# Tuning a minibinder against a Streptomyces DsbA oxidoreductase

The starting design is a helical minibinder of 72 residues that lies along a largely helical face of a Streptomyces DsbA oxidoreductase. Every structure and binding effect described here is a computed prediction, not a measurement.

Target sequence: MSDSSPARTDALVLDVWCELQCPDCRTALDDIRALRARYGDRLELRLRHFPLEKHKHAFAAAQAAEEALEQGKGWPYVEAVLDRVEELDHKGEPFLVEVARELGLDAEEFDTALIDGRHILIVDADQAEGKAIGVTGTPTYVIDGERLDGGKSQEGLRERIEEIADRLLGGQEA

Starting binder: GDDDDDDEERRERLERMLERVRAMFERVARRARATGEDVADALRRAVRRMRGVPREFRAPVLEEMREQIRAQ

A model of the two together, with the target as the first chain:
Amino acid sequence: MSDSSPARTDALVLDVWCELQCPDCRTALDDIRALRARYGDRLELRLRHFPLEKHKHAFAAAQAAEEALEQGKGWPYVEAVLDRVEELDHKGEPFLVEVARELGLDAEEFDTALIDGRHILIVDADQAEGKAIGVTGTPTYVIDGERLDGGKSQEGLRERIEEIADRLLGGQEA
Amino acid sequence: GDDDDDDEERRERLERMLERVRAMFERVARRARATGEDVADALRRAVRRMRGVPREFRAPVLEEMREQIRAQ
């Protein structure tokens, strides 16, 4: 079973503006894993695409992540690609399909989705929204209206996210 | 400010989007020819599966599809 349970309607959302060829997003995986382990389905980590134009395969990888999300393994897919980002750099799109197959996704539908452009506009819309709210690099987190920029330094960001989440989710238990 | 600069950014975003759509249509057509699928059907299916086409992109996307079909 994928780790992507459906979000509750009252779940707190953490937007994670991310790019799958970004080394800083790879570094952020430790924090992402810790946050998911700590909060479970009470905190929805929502992937927001921000492909950087300098990275040749970033837009295709964003489309791949959307297809993986549709097939129920969004974050496992993102983690697998980022953990092996050098293979994405080297192999390009064939690597994206290879990862999908390794995770047990429907590889034929996955390959079709990378060709037929079904996710182009979703990725474009995320990128435009990110620019509009001031995202300039990845990873960038948004929670409770606060933007936290992790592109240069991720020091203290998980702790700040936890402070916000603990405050807001503590009320839900009462 | 928010007049001529916004129009130029909007035009540039549309141009980049159309470049991506053209490249996608070319890939769809190449795959359809390689697998024996009807190219026009493959292109129509690709357009139907596109999610959330902004209103400003709808007419250009459809015209690009028609041009690709005519090229068959």

The binder's first helix makes most of the contacts. Its Arg13, Arg27 and Arg31 form salt bridges with the target's Asp124, Glu93 and Asp111, respectively, while Met17, Met24 and Val28 cover a stretch from Ile115 to Leu121. The second helix and the following loop sit around the target's Arg118, Leu121 and Ile122.

Each mutant carries one binder substitution and is compared with the current lead, the best design up to that point.

## 1. R20N

The predicted effect of R20N is negative. Arg20, in the first helix, rests against the target's Phe59, whereas the mutant cannot be placed reliably. Asparagine is probably too short to lie against that ring as arginine does.

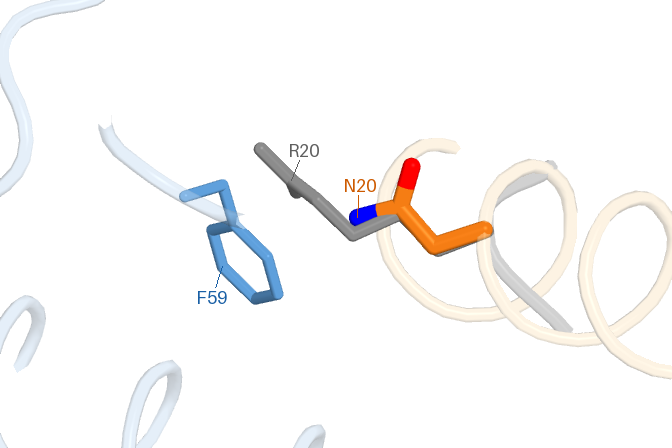
R20N overlaid on the earlier pose near the target's Phe59, with the old side chain gray, the new one orange and target residues blue. Here and below, any dashes link polar atoms that lie close in one sampled model; only those that persist from model to model count as bonds in the text.

## 2. T35R

With T35R the modelled interface improves, and the substitution is carried forward. Neither threonine nor arginine at this first-helix position holds a steady target contact here, and the binder's Arg49 loses its salt bridge to Glu109. The contacts don't explain the gain, though extra positive charge may suit this acidic target.

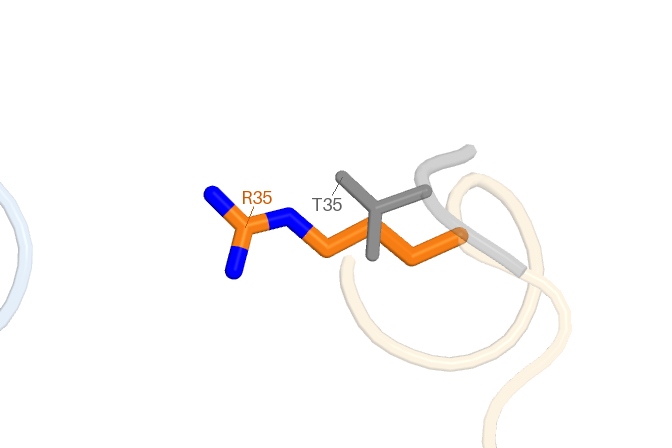
T35R, with no target residue near enough to be drawn.

## 3. A46R

A46R makes the modelled interface deteriorate sharply. Ala46, in the second helix, just grazes the target's Asp116, and the arginine mutant has no dependable pose. A salt bridge looks tempting, but there may be too little room for such a long side chain.

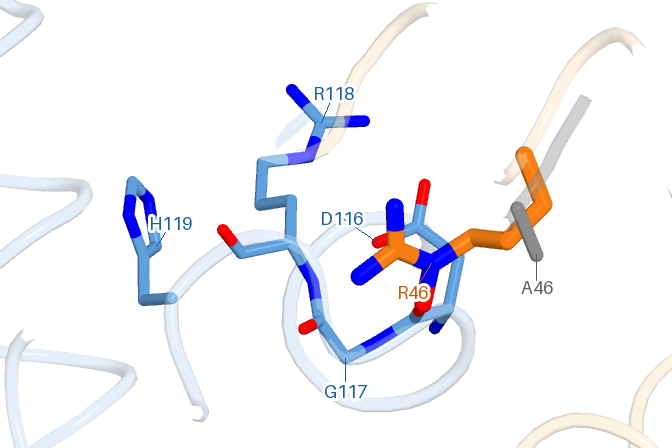
A46R beside the target's Asp116, Gly117, Arg118 and His119.

## 4. R16Y

For R16Y, the predicted effect is strongly negative. Arg16, in the first helix, sits near the target's Lys131, which looks like a repulsion worth removing. Yet with tyrosine, the binder's placement becomes uncertain, a result the contacts leave unexplained.

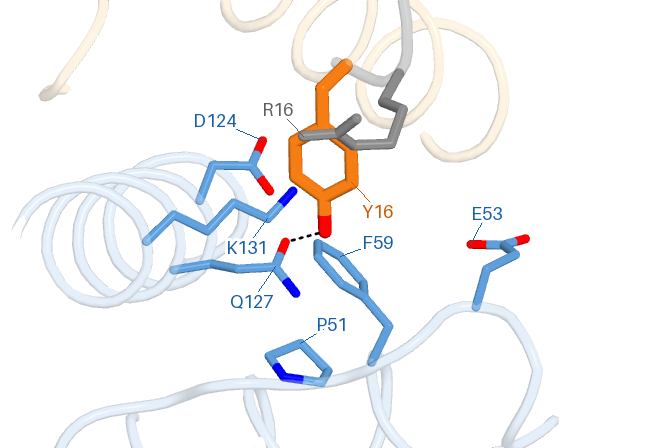
R16Y among target residues including Phe59, Asp124, Gln127 and Lys131.

## 5. R13K

R13K has a large negative predicted effect. Arg13 lies against the target's Asp124 and Ala128 and forms a salt bridge with the aspartate, while the lysine mutant finds no convincing pose. Lysine keeps the charge, so arginine's reach and forked hydrogen-bonding group probably matter.

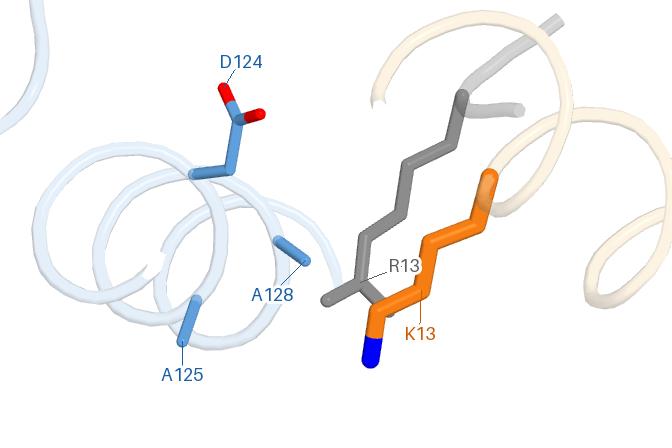
R13K next to the target's Asp124, Ala125 and Ala128.

## 6. R16Q

The modelled interface deteriorates markedly with R16Q. Glutamine removes the like-charge pairing with the target's Lys131 but makes no consistent contact of its own. Two different neutral replacements have now fared badly, so Arg16 may contribute through overall charge or helix stability.

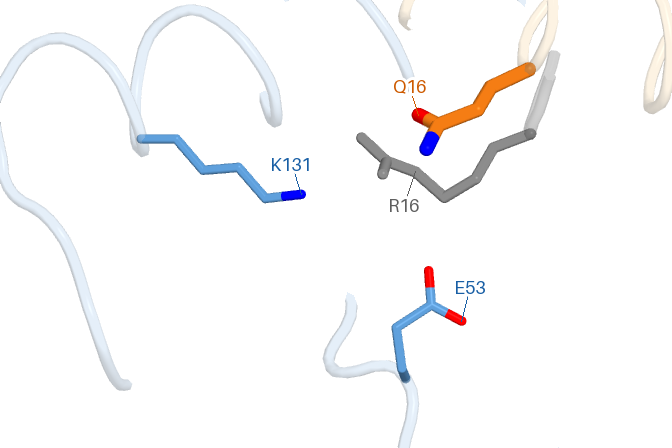
R16Q with the target's Glu53 and Lys131.

## 7. R31D

Substituting R31D gives a strongly negative predicted effect. Arg31, in the first helix, hydrogen-bonds to the target's Thr112 and leans on both Thr112 and Ile115. The mutant has no trustworthy pose, plausibly because aspartate lacks that reach and brings negative charge toward the target's Asp111.

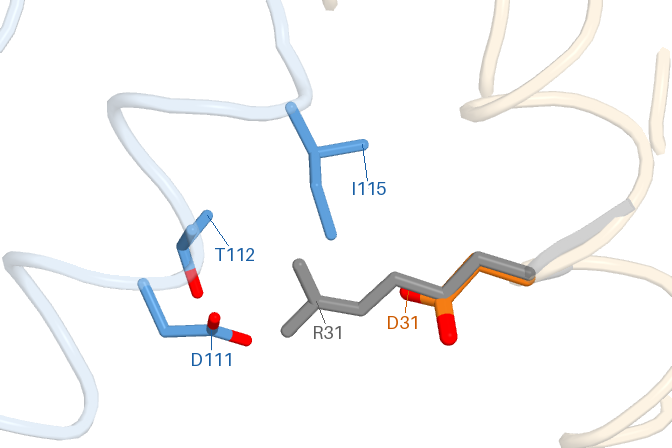
R31D overlaid on the earlier pose beside the target's Asp111, Thr112 and Ile115.

## 8. M24A

M24A improves the modelled interface greatly and joins T35R in the current lead. Met24 presses against the target's Asp116, Gly117 and Ile120, whereas alanine only brushes these and Ile115. Meanwhile, the binder's Arg20 and Val21 both gain contact with Ile120. Methionine may have been acting as a spacer, with its removal letting the first helix settle closer.

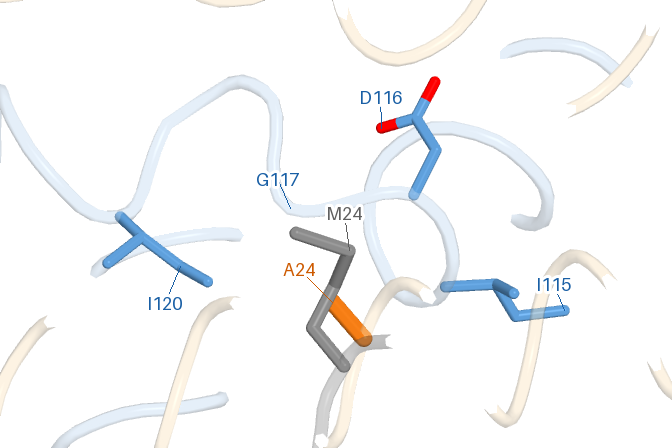
M24A facing the target's Ile115, Asp116, Gly117 and Ile120.

## 9. A24V

With A24V, the predicted effect is negative. Valine makes fuller contact than alanine with the target's Asp116, Gly117 and Ile120, but the binder's Val21 loses Ile120 and its Phe57 loses Leu121. This fits the spacer idea: bulk at position 24 seems to cost packing elsewhere.

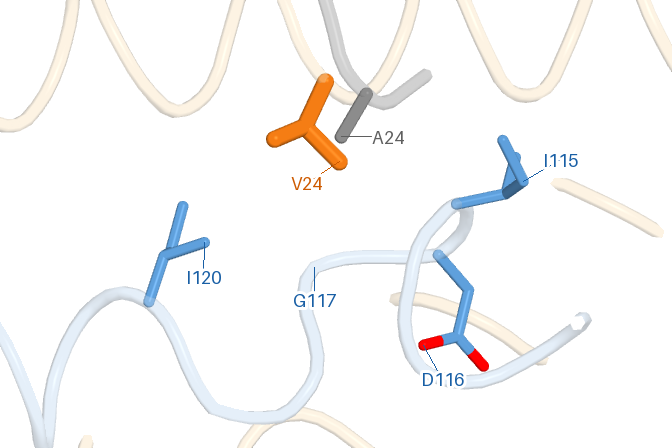
A24V facing the target's Ile115, Asp116, Gly117 and Ile120.

## 10. A46V

The modelled interface deteriorates under A46V. Valine sits more firmly against the target's Asp116, and contacts appear from the binder's Ala24 to Asp116, Arg27 to the Ile115 backbone, and Met50 to Arg118.

In exchange, the binder's Val28 leaves Ile115, Arg51 loses its backbone hydrogen bond with Arg118, and Arg35 loses a salt bridge to Glu108 that it makes in the current lead. Together with A46R, this suggests that anything bulky here unsettles the fit.

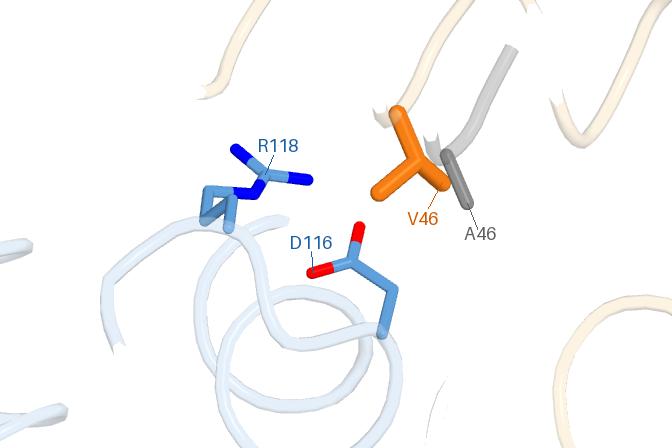
A46V near the target's Asp116 and Arg118.

## 11. V53S

V53S leaves the modelled interface essentially unchanged, and the current lead stays. Val53, in the binder's loop, rests on the target's Leu121, which serine hardly reaches. The Arg35 salt bridge to Glu108 also disappears, so neither contact seems essential.

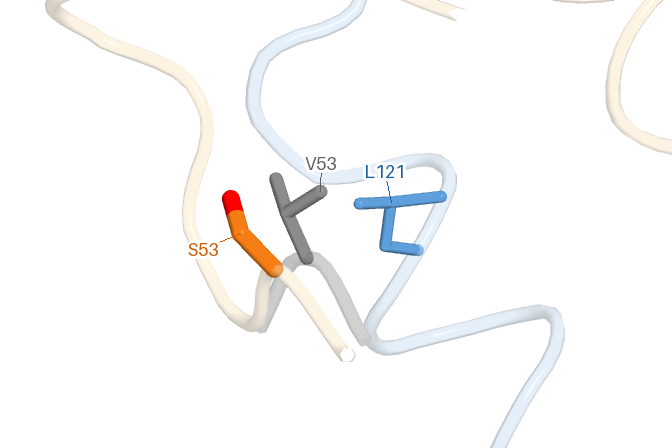
V53S beside the target's Leu121.

## 12. R49H

The predicted effect of R49H is neutral, so it is not kept. Arg49, in the second helix, lies against the target's Arg118 despite their matching charges. Histidine keeps that packing without the like-charge pairing, which suggests that relieving the repulsion offers little net benefit.

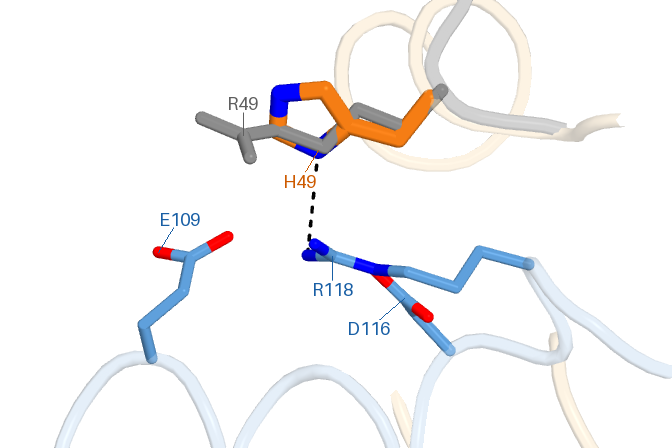
R49H with the target's Glu109, Asp116 and Arg118.

## 13. R13K

R13K, now on the lead containing T35R and M24A, again has a strongly negative predicted effect. Lysine holds no steady contact, giving up arginine's packing and its salt bridge to the target's Asp124. The binder's Arg20 picks up Asp124 instead, and Arg16 is no longer near Lys131, but these shifts evidently don't compensate.

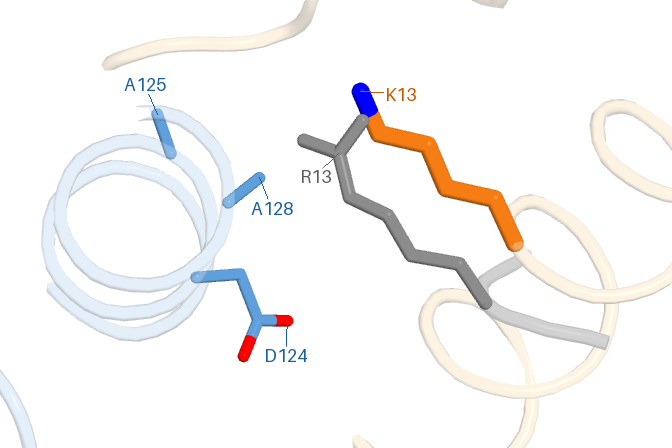
R13K in this background, next to the target's Asp124, Ala125 and Ala128.

## 14. R49N

With R49N the modelled interface deteriorates severely. Arginine lies along the target's Arg118, while the asparagine mutant yields no reliable placement. Since histidine is tolerated, this position may need a side chain large enough to cover Arg118 more than it needs a charge.

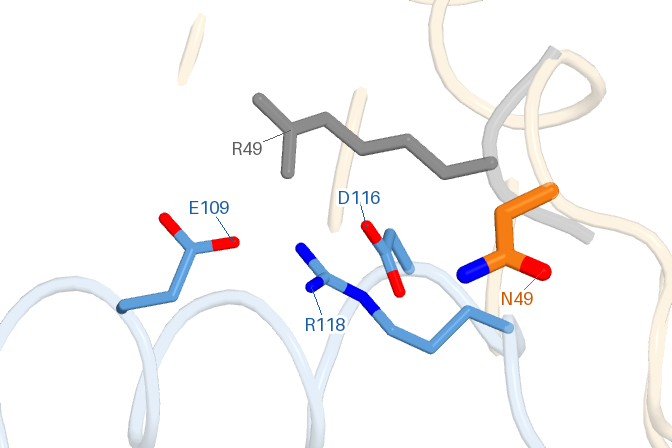
R49N overlaid on the earlier pose near the target's Glu109, Asp116 and Arg118.

## 15. M17V

M17V has a positive predicted effect and is carried forward. In the first helix, methionine contacts the target's Ile120, Leu121 and Asp124, and valine keeps only Leu121 and Asp124. The binder's Met50 and Val53 also lose Leu121. These losses don't explain the gain, although a compact, less flexible side chain may fit more easily.

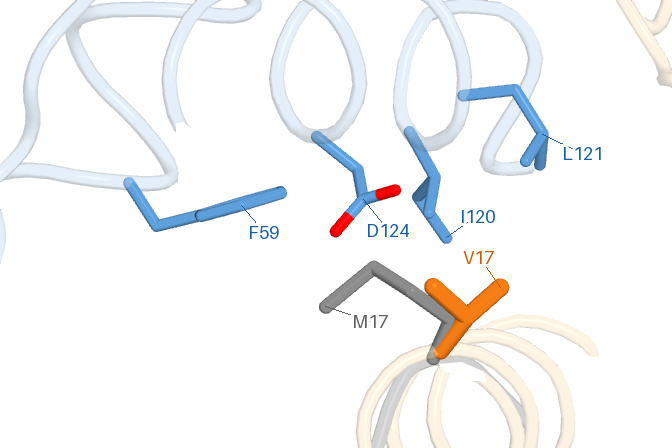
M17V among the target's Phe59, Ile120, Leu121 and Asp124.

## 16. V61I

V61I makes no appreciable difference to the modelled interface and is not kept. Val61, in the third helix, has no steady target contact, and the longer isoleucine only skims the target's Leu121, apparently too lightly to matter.

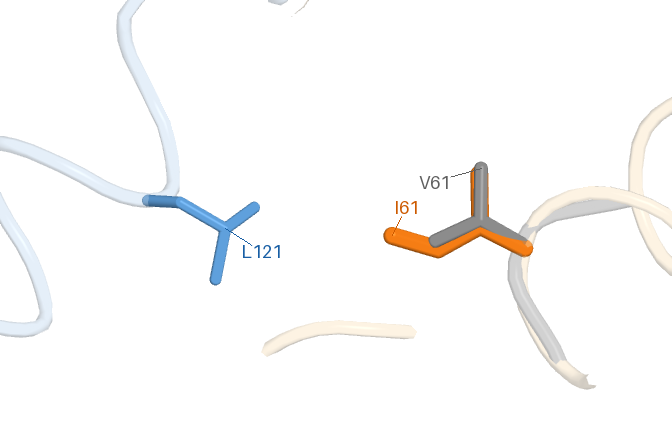
V61I near the target's Leu121.

## What this target wants from a binder

The best design combines M17V, M24A and T35R. Its modelled interface is confidently placed and greatly improved over the start.

Final binder: GDDDDDDEERRERLERVLERVRAAFERVARRARARGEDVADALRRAVRRMRGVPREFRAPVLEEMREQIRAQ

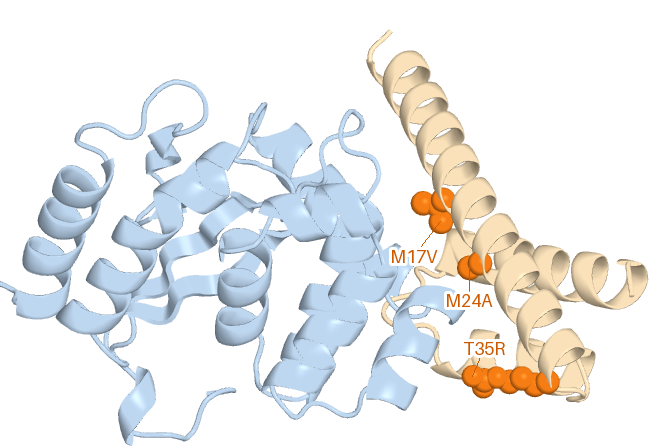
The final complex, with the target pale blue, the binder pale orange and the side chains that differ from the start as orange spheres.

The predictions favor a first helix with arginines along it and compact side chains in the middle. Keep Arg13 for the target's Asp124, Arg20 for Phe59 and Ile120, and Arg31 for Asp111, Thr112 and Ile115. Arg35 can reach Glu108, and Arg16 is preferred despite the nearby Lys131. Arg27 pairs with Glu93 and Arg51 with Glu70, though neither is tested by substitution.

For packing, the models favor valine at binder position 17, against Leu121, and alanine at 24, which seems to let Val21 reach Ile120. Alanine is also preferred at 46, facing Asp116. Position 49 accepts arginine or histidine against Arg118, while 53 and 61 tolerate the modest changes tried.

The predictions argue against bulk at 24 or 46, lysine at 13, aspartate at 31, asparagine at 20 or 49, and neutralizing position 16 merely because a like charge sits nearby.